The target is a bacterial transcriptional regulator of the TetR family.

Target sequence: METKKQTRKTSSKTKELILEVAREIAAQKGVGQLTLEAVAEKAGISKGGLLYHFPGKKELIIALMDSYVAHLSQELYPEVEKFKGHPQALVLGFINWYKKFNGIAATNRTWGAAVFAVQSFDPQLMEPLHNWYRQLFEKIRGSGPDSLDTATAILAIEGLFMLSLYNLDHLTTEEKSRIIQHIEDRLLMRELSPKSLSE

Starting minibinder sequence: SEEEEEDAEHLSMIKDIQQDIVDLSKEIRDDTRAAIENGASDAELEDIADKLDALAFLHEDLGLVENVYFKAVAERQ

Folding the sequences together gives this model.
């Protein structure tokens, strides 16, 4: 009796477990194997307990997208904040974010599977991710006279990230590191450009 | 359709819980008959009580799944 009431008080932890399990199923077995029954079984929760949080697959898919967008913001923007005041804070934050991603690639692959599941189920449910990227590109446009250089650097980093989500990044860890270093070096050389030479 | 697949998944869950109730009910009846015929230790009686608690949980779970299913059907009418 008392245990069942306390189960409802921990519903947010149960919801996070369900979403994590759903990403793992999608990553390991593909989106076709992502069913509410499979999620309940792997999460070790009752069928009614699962349906309390997600009455149908559509609600689960919506929550996967919301979780991914929250994850992107929670990973990226603290790294950008570390460079508060720097003219290239956004790019430097992206570089640090990517270095963390490259170090925990297995976790990030389940996020890629979640995005693929959403796209495969209903592309219209991608709208939160569209909004996240609209806001990103507004920040890039607002980065002043260097906005083209900022866009180029961020697109290169996003290219590496997007290819890695689908295991298409046929580059060694060392080659990826050289690409990131090249991006950093070009930012430094821009800061040492003709203005510095005019002394 | 997406609605037909959802209904099928809900009905499958209902059917599975109903089968679990049937199976556990039979197990409880068999254990209870054995206890009447042969006697039971305190531990064996506690095990039967635990199974009765599990049966009550299965009935609650069935109700939750049925409520989701019937609510979804009613909203489409």
């Amino acid at each position: 009796m008392e245990t069942k009431k306390q189960t409802r008080k921990t519903s947010s932890k149960t919801k996070e477990l369900i979403l994590e399990v759903a990403r793992e199923i999608a990553a390991q077995k593909g989106v076709g194997q992502l069913t509410l029954e499979a999620v309940a079984e792997k999460a070790g929760i009752s069928k009614g307990g699962l349906l309390y949080h997600f009455p149908g697959k559509k609600e689960l898919i919506i929550a996967l997208m919301d979780s991914y967008v929250a994850h992107l913001s929670q990973e990226l923007y603290p790294e950008v904040e570390k460079f508060k005041g720097h003219p290239q804070a956004l790019v430097l934050g992206f570089i640090n974010w990517y270095k963390k991603f490259n170090g925990i690639a297995a976790t990030n692959r389940t996020w890629g599977a979640a995005v693929f599941a959403v796209q495969s189920f209903d592309p219209q449910l991608m709208e939160p991710l569209h909004n996240w990227y609209r806001q990103l590109f507004e920040k890039i446009r607002g980065s002043g006279p260097d906005s083209l250089d900022t866009a180029t650097a961020i697109l290169a980093i996003e290219g590496l990230f997007m290819l890695s989500l689908y295991n298409l990044d046929h580059l060694t860890t060392e080659e990826k590191s050289r690409i990131i270093q090249h991006i950093e070096d070009r930012l430094l050389m821009r800061e040492l450009s003709p203005k510095s030479l005019s002394e | 359709s997406e609605e037909e697949e959802e209904d099928a998944e809900h009905l499958s869950m209902i059917k599975d819980i109903q089968q679990d109730i049937v199976d556990l009910s039979k197990e409880i009846r068999d254990d209870t008959r054995a206890a009447i015929e042969n006697g039971a230790s305190d531990a064996e009686l506690e095990d039967i009580a635990d199974k009765l608690d599990a049966l009550a949980f299965l009935h609650e779970d069935l109700g939750l799944v049925e409520n989701v299913y019937f609510k979804a059907v009613a909203e489409r009418q």

All structures and effects on binding described here are computed predictions, and none has been tested by experiment.

## Variant 1: E6S

Binder Glu6, in helix 1, rests against target Gly56, near the like charge of target Glu59. The substitution E6S is predicted to be harmful and is not kept. The variant cannot be placed reliably on the target. Serine should relieve the repulsion, so the carboxylate or its reach may contribute more than the repulsion costs.

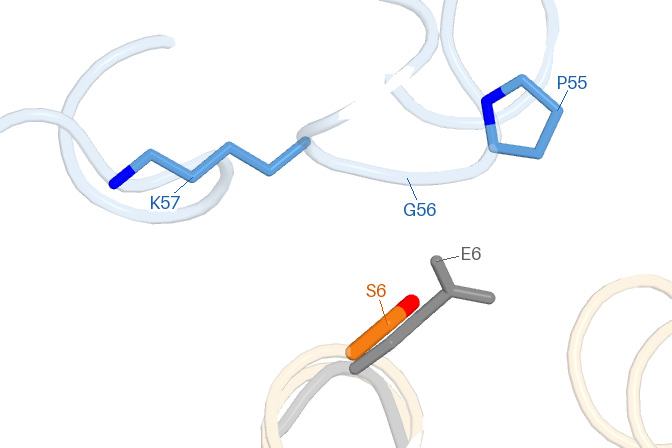
E6S, overlaid on the earlier design's pose, with the old side chain in gray, the new one in orange, and target Pro55, Gly56 and Lys57 in blue. Each close-up shows one of several predicted models, with close polar atoms joined by dashes; the text goes by what most predictions agree on, which may be fewer bonds.

## Variant 2: E2F

E2F replaces a glutamate at the start of helix 1 that touches target Phe121. The variant is predicted to bind better and becomes the best design so far. Phe2 keeps that contact and adds target Lys57 and Lys58, while binder Phe57 gains contacts with target Thr7 and Arg8. An aromatic ring probably suits Phe121 and the aliphatic stems of the lysines better than a carboxylate does.

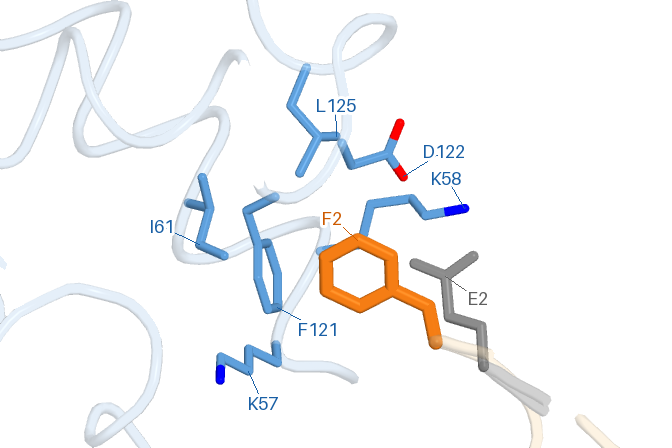
E2F among target Lys57, Lys58, Ile61, Phe121 and Leu125.

## Variant 3: E9A

Binder Glu9, in helix 1, lies against target Thr35 and Leu36 and hydrogen-bonds to the backbone of Leu36 and Glu37, despite the latter's negative charge. E9A is computed to be unfavorable relative to the best design so far, and Glu9 stays. No dependable binding mode emerges, plausibly because a methyl group cannot accept those hydrogen bonds.

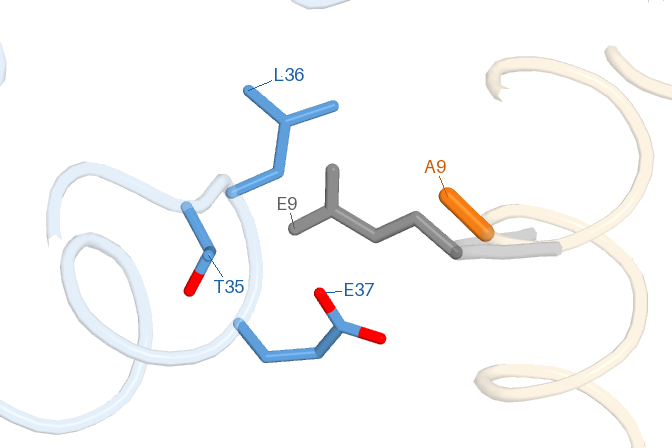
E9A beside target Thr35, Leu36 and Glu37.

## Variant 4: M13K

M13K alters a helix 1 methionine nestled among target Leu36, Glu37, Lys47 and Leu51. It is predicted to be strongly deleterious and is discarded. The modeled complex is too uncertain to assign contacts. Lysine would probably bring a charge against the two leucines and close to the positive Lys47.

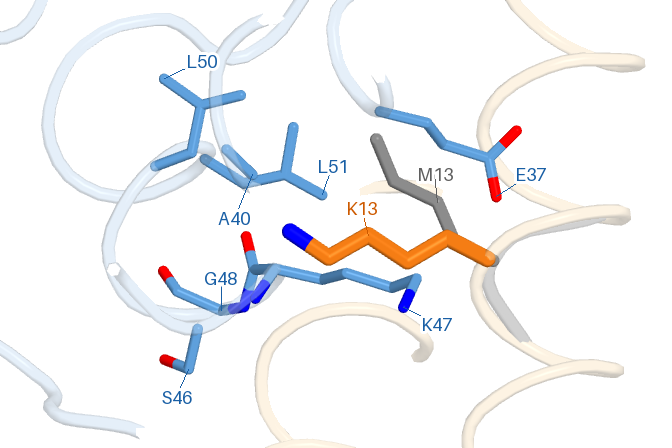
M13K, superposed on the earlier design's pose, with target Glu37, Lys47 and Leu51.

## Variant 5: D61E

Binder Asp61, in helix 2, forms a salt bridge with target Arg8 and hydrogen-bonds to Ser46 and the backbone of Lys47 and Gly48. With D61E, the design is predicted to bind much worse, so aspartate is retained. The binder's position becomes uncertain. Because the charge is unchanged, the likely cause is the extra methylene, which would move the carboxylate out of register with its partners.

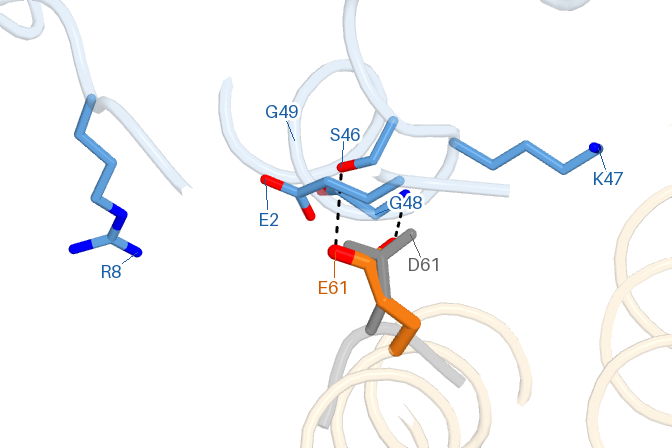
D61E with target Arg8, Ser46, Lys47 and Gly48.

## Variant 6: K51F

K51F puts an aromatic ring in place of a helix 2 lysine that contacts target Thr3. The substitution is predicted to be deleterious and is dropped. The model gives no trustworthy arrangement of the two chains. A flexible, charged side chain may suit the target's polar N-terminal segment better than a rigid, hydrophobic one.

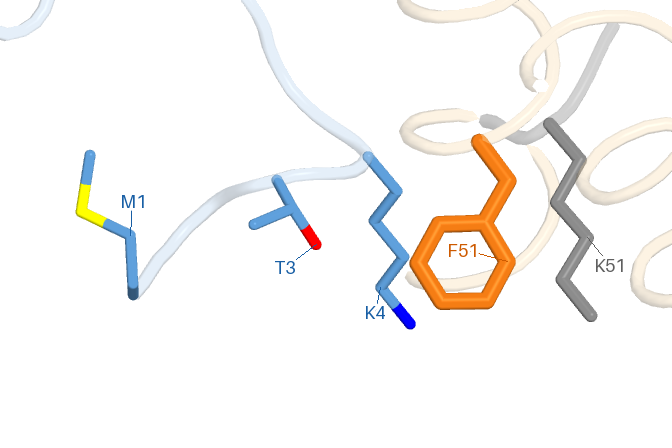
K51F near target Met1, Thr3 and Lys4.

## Variant 7: M13G

M13G removes the binder side chain that lies between target Leu36, Glu37, Lys47 and Leu51. The change is computed to be highly unfavorable, and methionine remains. The variant lacks a well-defined bound position. Glycine presumably leaves the hydrophobic patch unfilled and may also destabilize helix 1.

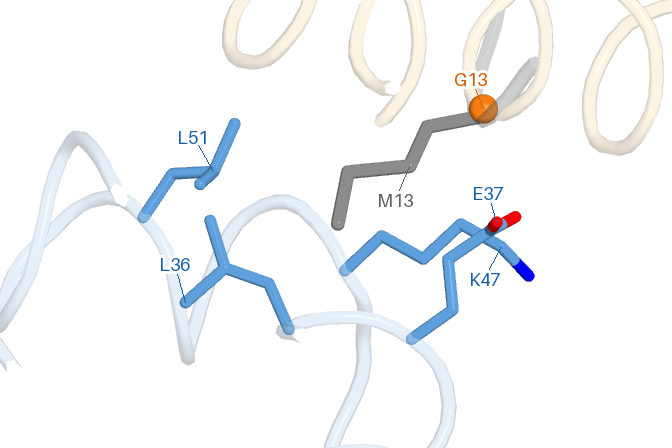
M13G, laid onto the earlier design's pose, with target Leu36, Glu37, Lys47 and Leu51.

## Variant 8: A54N

Binder Ala54, in helix 2, only grazes target Thr3. A54N is predicted to be beneficial and joins E2F in the best design so far. Asn54 makes no persistent contact with the target in this model, so the contacts do not explain the gain. An amide may simply be more compatible with the polar segment nearby.

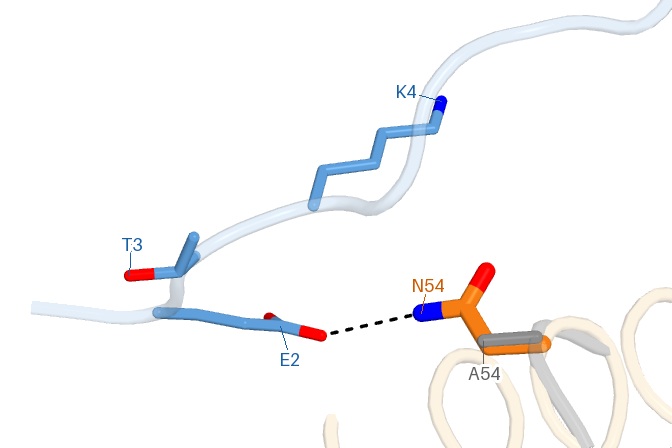
A54N near target Glu2, Thr3 and Lys4.

## Variant 9: D61F

D61F replaces the binder aspartate that links target Arg8, Ser46 and the backbone of Lys47 and Gly48. This is predicted to be very harmful and is not adopted. No reliable complex is obtained. Phenylalanine can form neither the salt bridge nor the hydrogen bonds, and it is probably too bulky for this polar site.

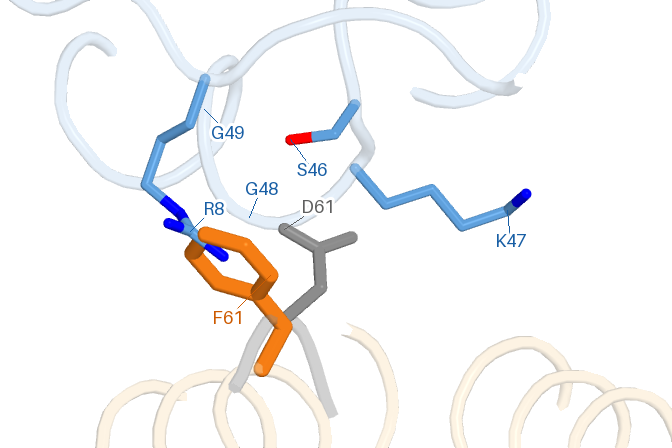
D61F, overlaid on the earlier design's pose, with target Arg8 and Ser46 through Gly49.

## Variant 10: D20T

Binder Asp20, in helix 1, has no consistent partner on the target. The D20T variant is predicted to bind much worse than the best design so far and is set aside. Thr20 just brushes target Thr3, and binder Glu9 loses its packing against target Glu37. These small shifts do not account for so large an effect. Loss of a negative charge, or strain from a β-branched residue in the helix, might contribute.

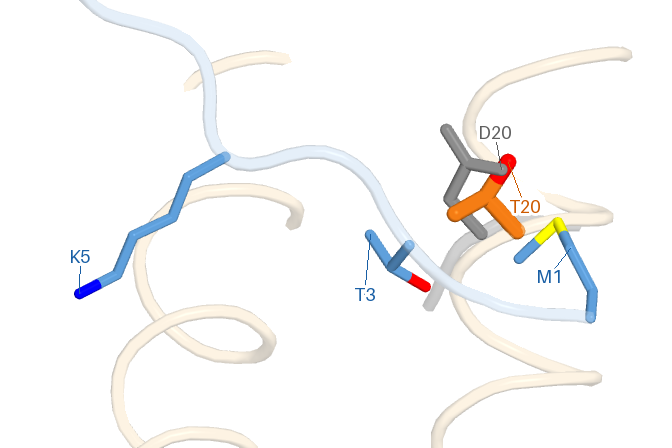
D20T with target Met1, Thr3 and Lys5.

## Variant 11: E9S

E9S shortens the binder glutamate that lies along target Thr35, Leu36 and Glu37 and hydrogen-bonds to the backbone of the latter two. It is predicted to be harmful and is not carried forward. Ser9 hydrogen-bonds to Glu37, but the backbone bonds disappear, as does the bond from binder Ser12 to Glu37. Together with E9A, this suggests that the position needs a hydrogen-bond acceptor long enough to reach the target's main chain.

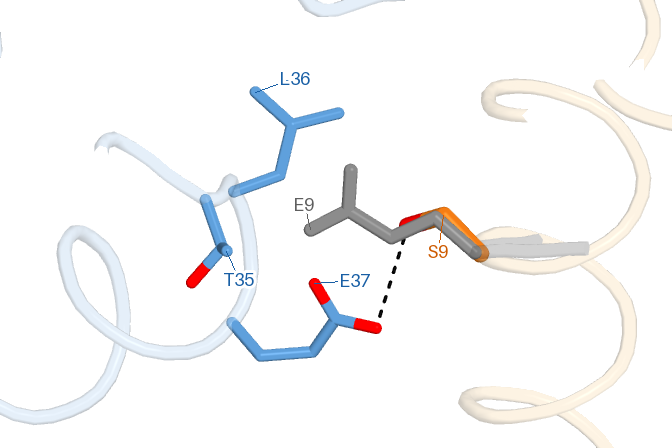
E9S next to target Thr35, Leu36 and Glu37.

## Variant 12: F57T

Binder Phe57, in helix 2, leans on target Arg8 and Ser46. F57T is computed to be unfavorable, so phenylalanine is kept. Thr57 has no stable contact with the target, and binder Leu64 also loses touch with Arg8. The broad ring probably helps hold this arginine against the binder, a role for which threonine seems too small.

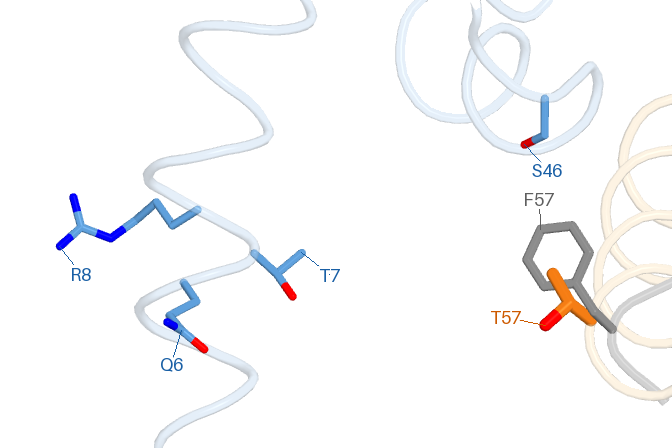
F57T with target Gln6, Thr7, Arg8 and Ser46.

## Variant 13: D47N

D47N removes the charge from a helix 2 aspartate that has no lasting contact with the target. The substitution is predicted to be neutral, and the best design so far is unchanged. Asn47 likewise finds no regular partner, which may explain the tolerance. Binder Glu9 loses its packing against target Glu37 here too, so that loss alone is unlikely to explain the D20T result.

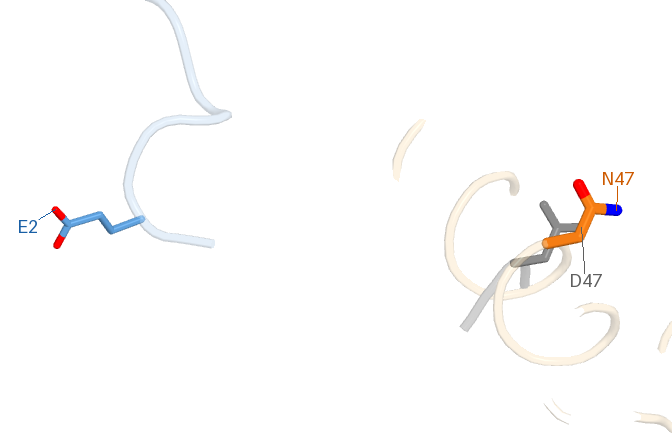
D47N with target Glu2.

## Variant 14: D61H

D61H places an imidazole where the binder's aspartate engages target Arg8, Ser46 and the main chain of Lys47 and Gly48. It is predicted to be severely deleterious, and Asp61 stays. The variant cannot be positioned with confidence. The results for glutamate, phenylalanine and histidine together imply that this site needs both a negative charge and a short side chain.

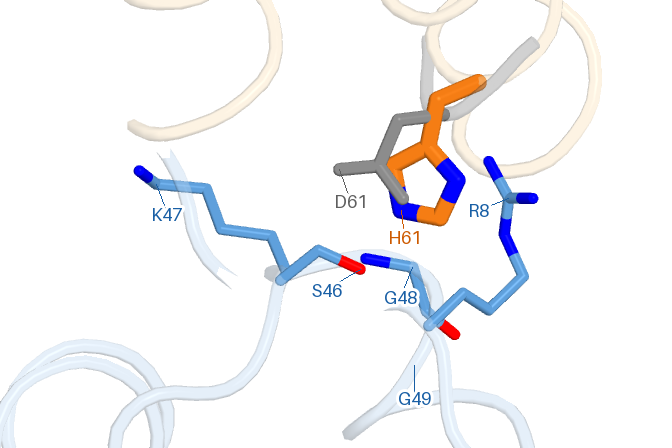
D61H, superposed on the earlier design's pose, with target Arg8, Ser46, Lys47 and Gly48.

## Variant 15: E6D

E6D trims one methylene from the helix 1 glutamate that touches target Gly56 near Glu59. The variant is predicted to bind much better and becomes the best design so far. Asp6 keeps both neighbors and adds a hydrogen bond to the backbone of target Lys57. Binder Phe2 now reaches target Ile61, and binder Glu5 settles against Lys57. The shorter side chain probably sets its carboxylate at a good distance from the backbone, whereas serine, though also short, has no carboxylate to offer.

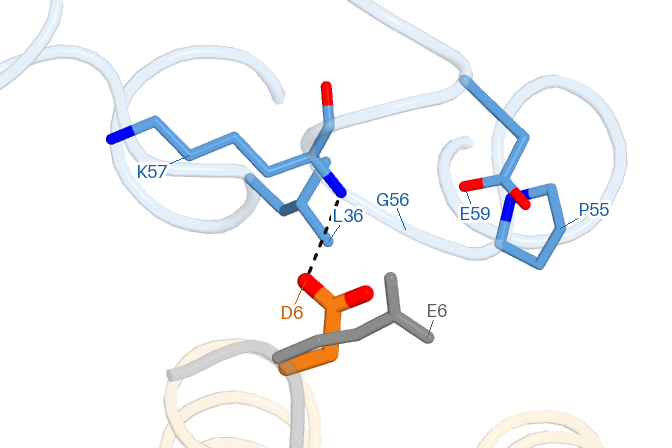
E6D with target Pro55, Gly56, Lys57 and Glu59.

## The resulting design

The best design overall carries E2F, E6D and A54N, and it is predicted to bind much better than the starting design, with a confidently modeled interface.

Final sequence: SFEEEDDAEHLSMIKDIQQDIVDLSKEIRDDTRAAIENGASDAELEDIADKLDNLAFLHEDLGLVENVYFKAVAERQ

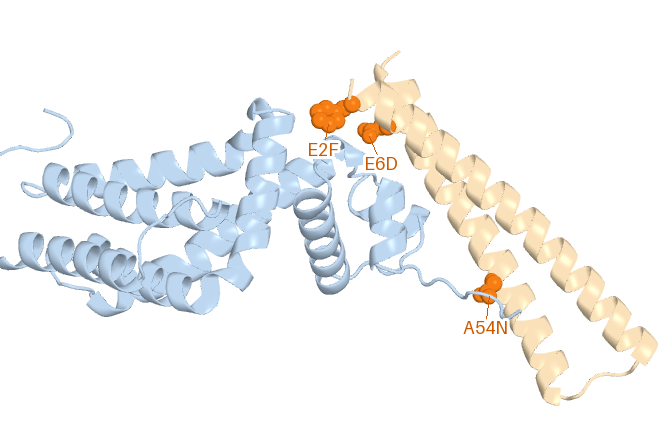
The whole final complex, with the target in pale blue, the binder in pale orange and the side chains that differ from the start as orange spheres.

## What the target favors

The predictions favor binder carboxylates matched in length to the target's backbone sites: aspartate at position 6 for Lys57, glutamate at 9 for Leu36 and Glu37, and aspartate at 61 for Lys47 and Gly48, where it also engages Ser46 and Arg8. At positions 6 and 9, an acid is preferred even with a negative target residue nearby.

They also favor large nonpolar side chains around these anchors. Binder Phe2 covers the target patch around Ile61, Phe121 and Leu125, Met13 fills the space by target Leu36 and Leu51, and Phe57 supports target Arg8. Binder Ile17, Leu64, Val65 and Val68 extend the packing, although no variant tests them. Facing the target's N-terminal segment, polar residues are preferred: in the final model, binder Lys51 and Asn54 both touch Thr3, and Asn54 also meets Lys5.

The predictions argue against lengthening or neutralizing binder Asp61, placing lysine or glycine at 13, using serine at 6, shrinking the side chains at 9 and 57, and putting phenylalanine at 51. They also favor keeping aspartate over threonine at 20, even though it has no steady partner on the target.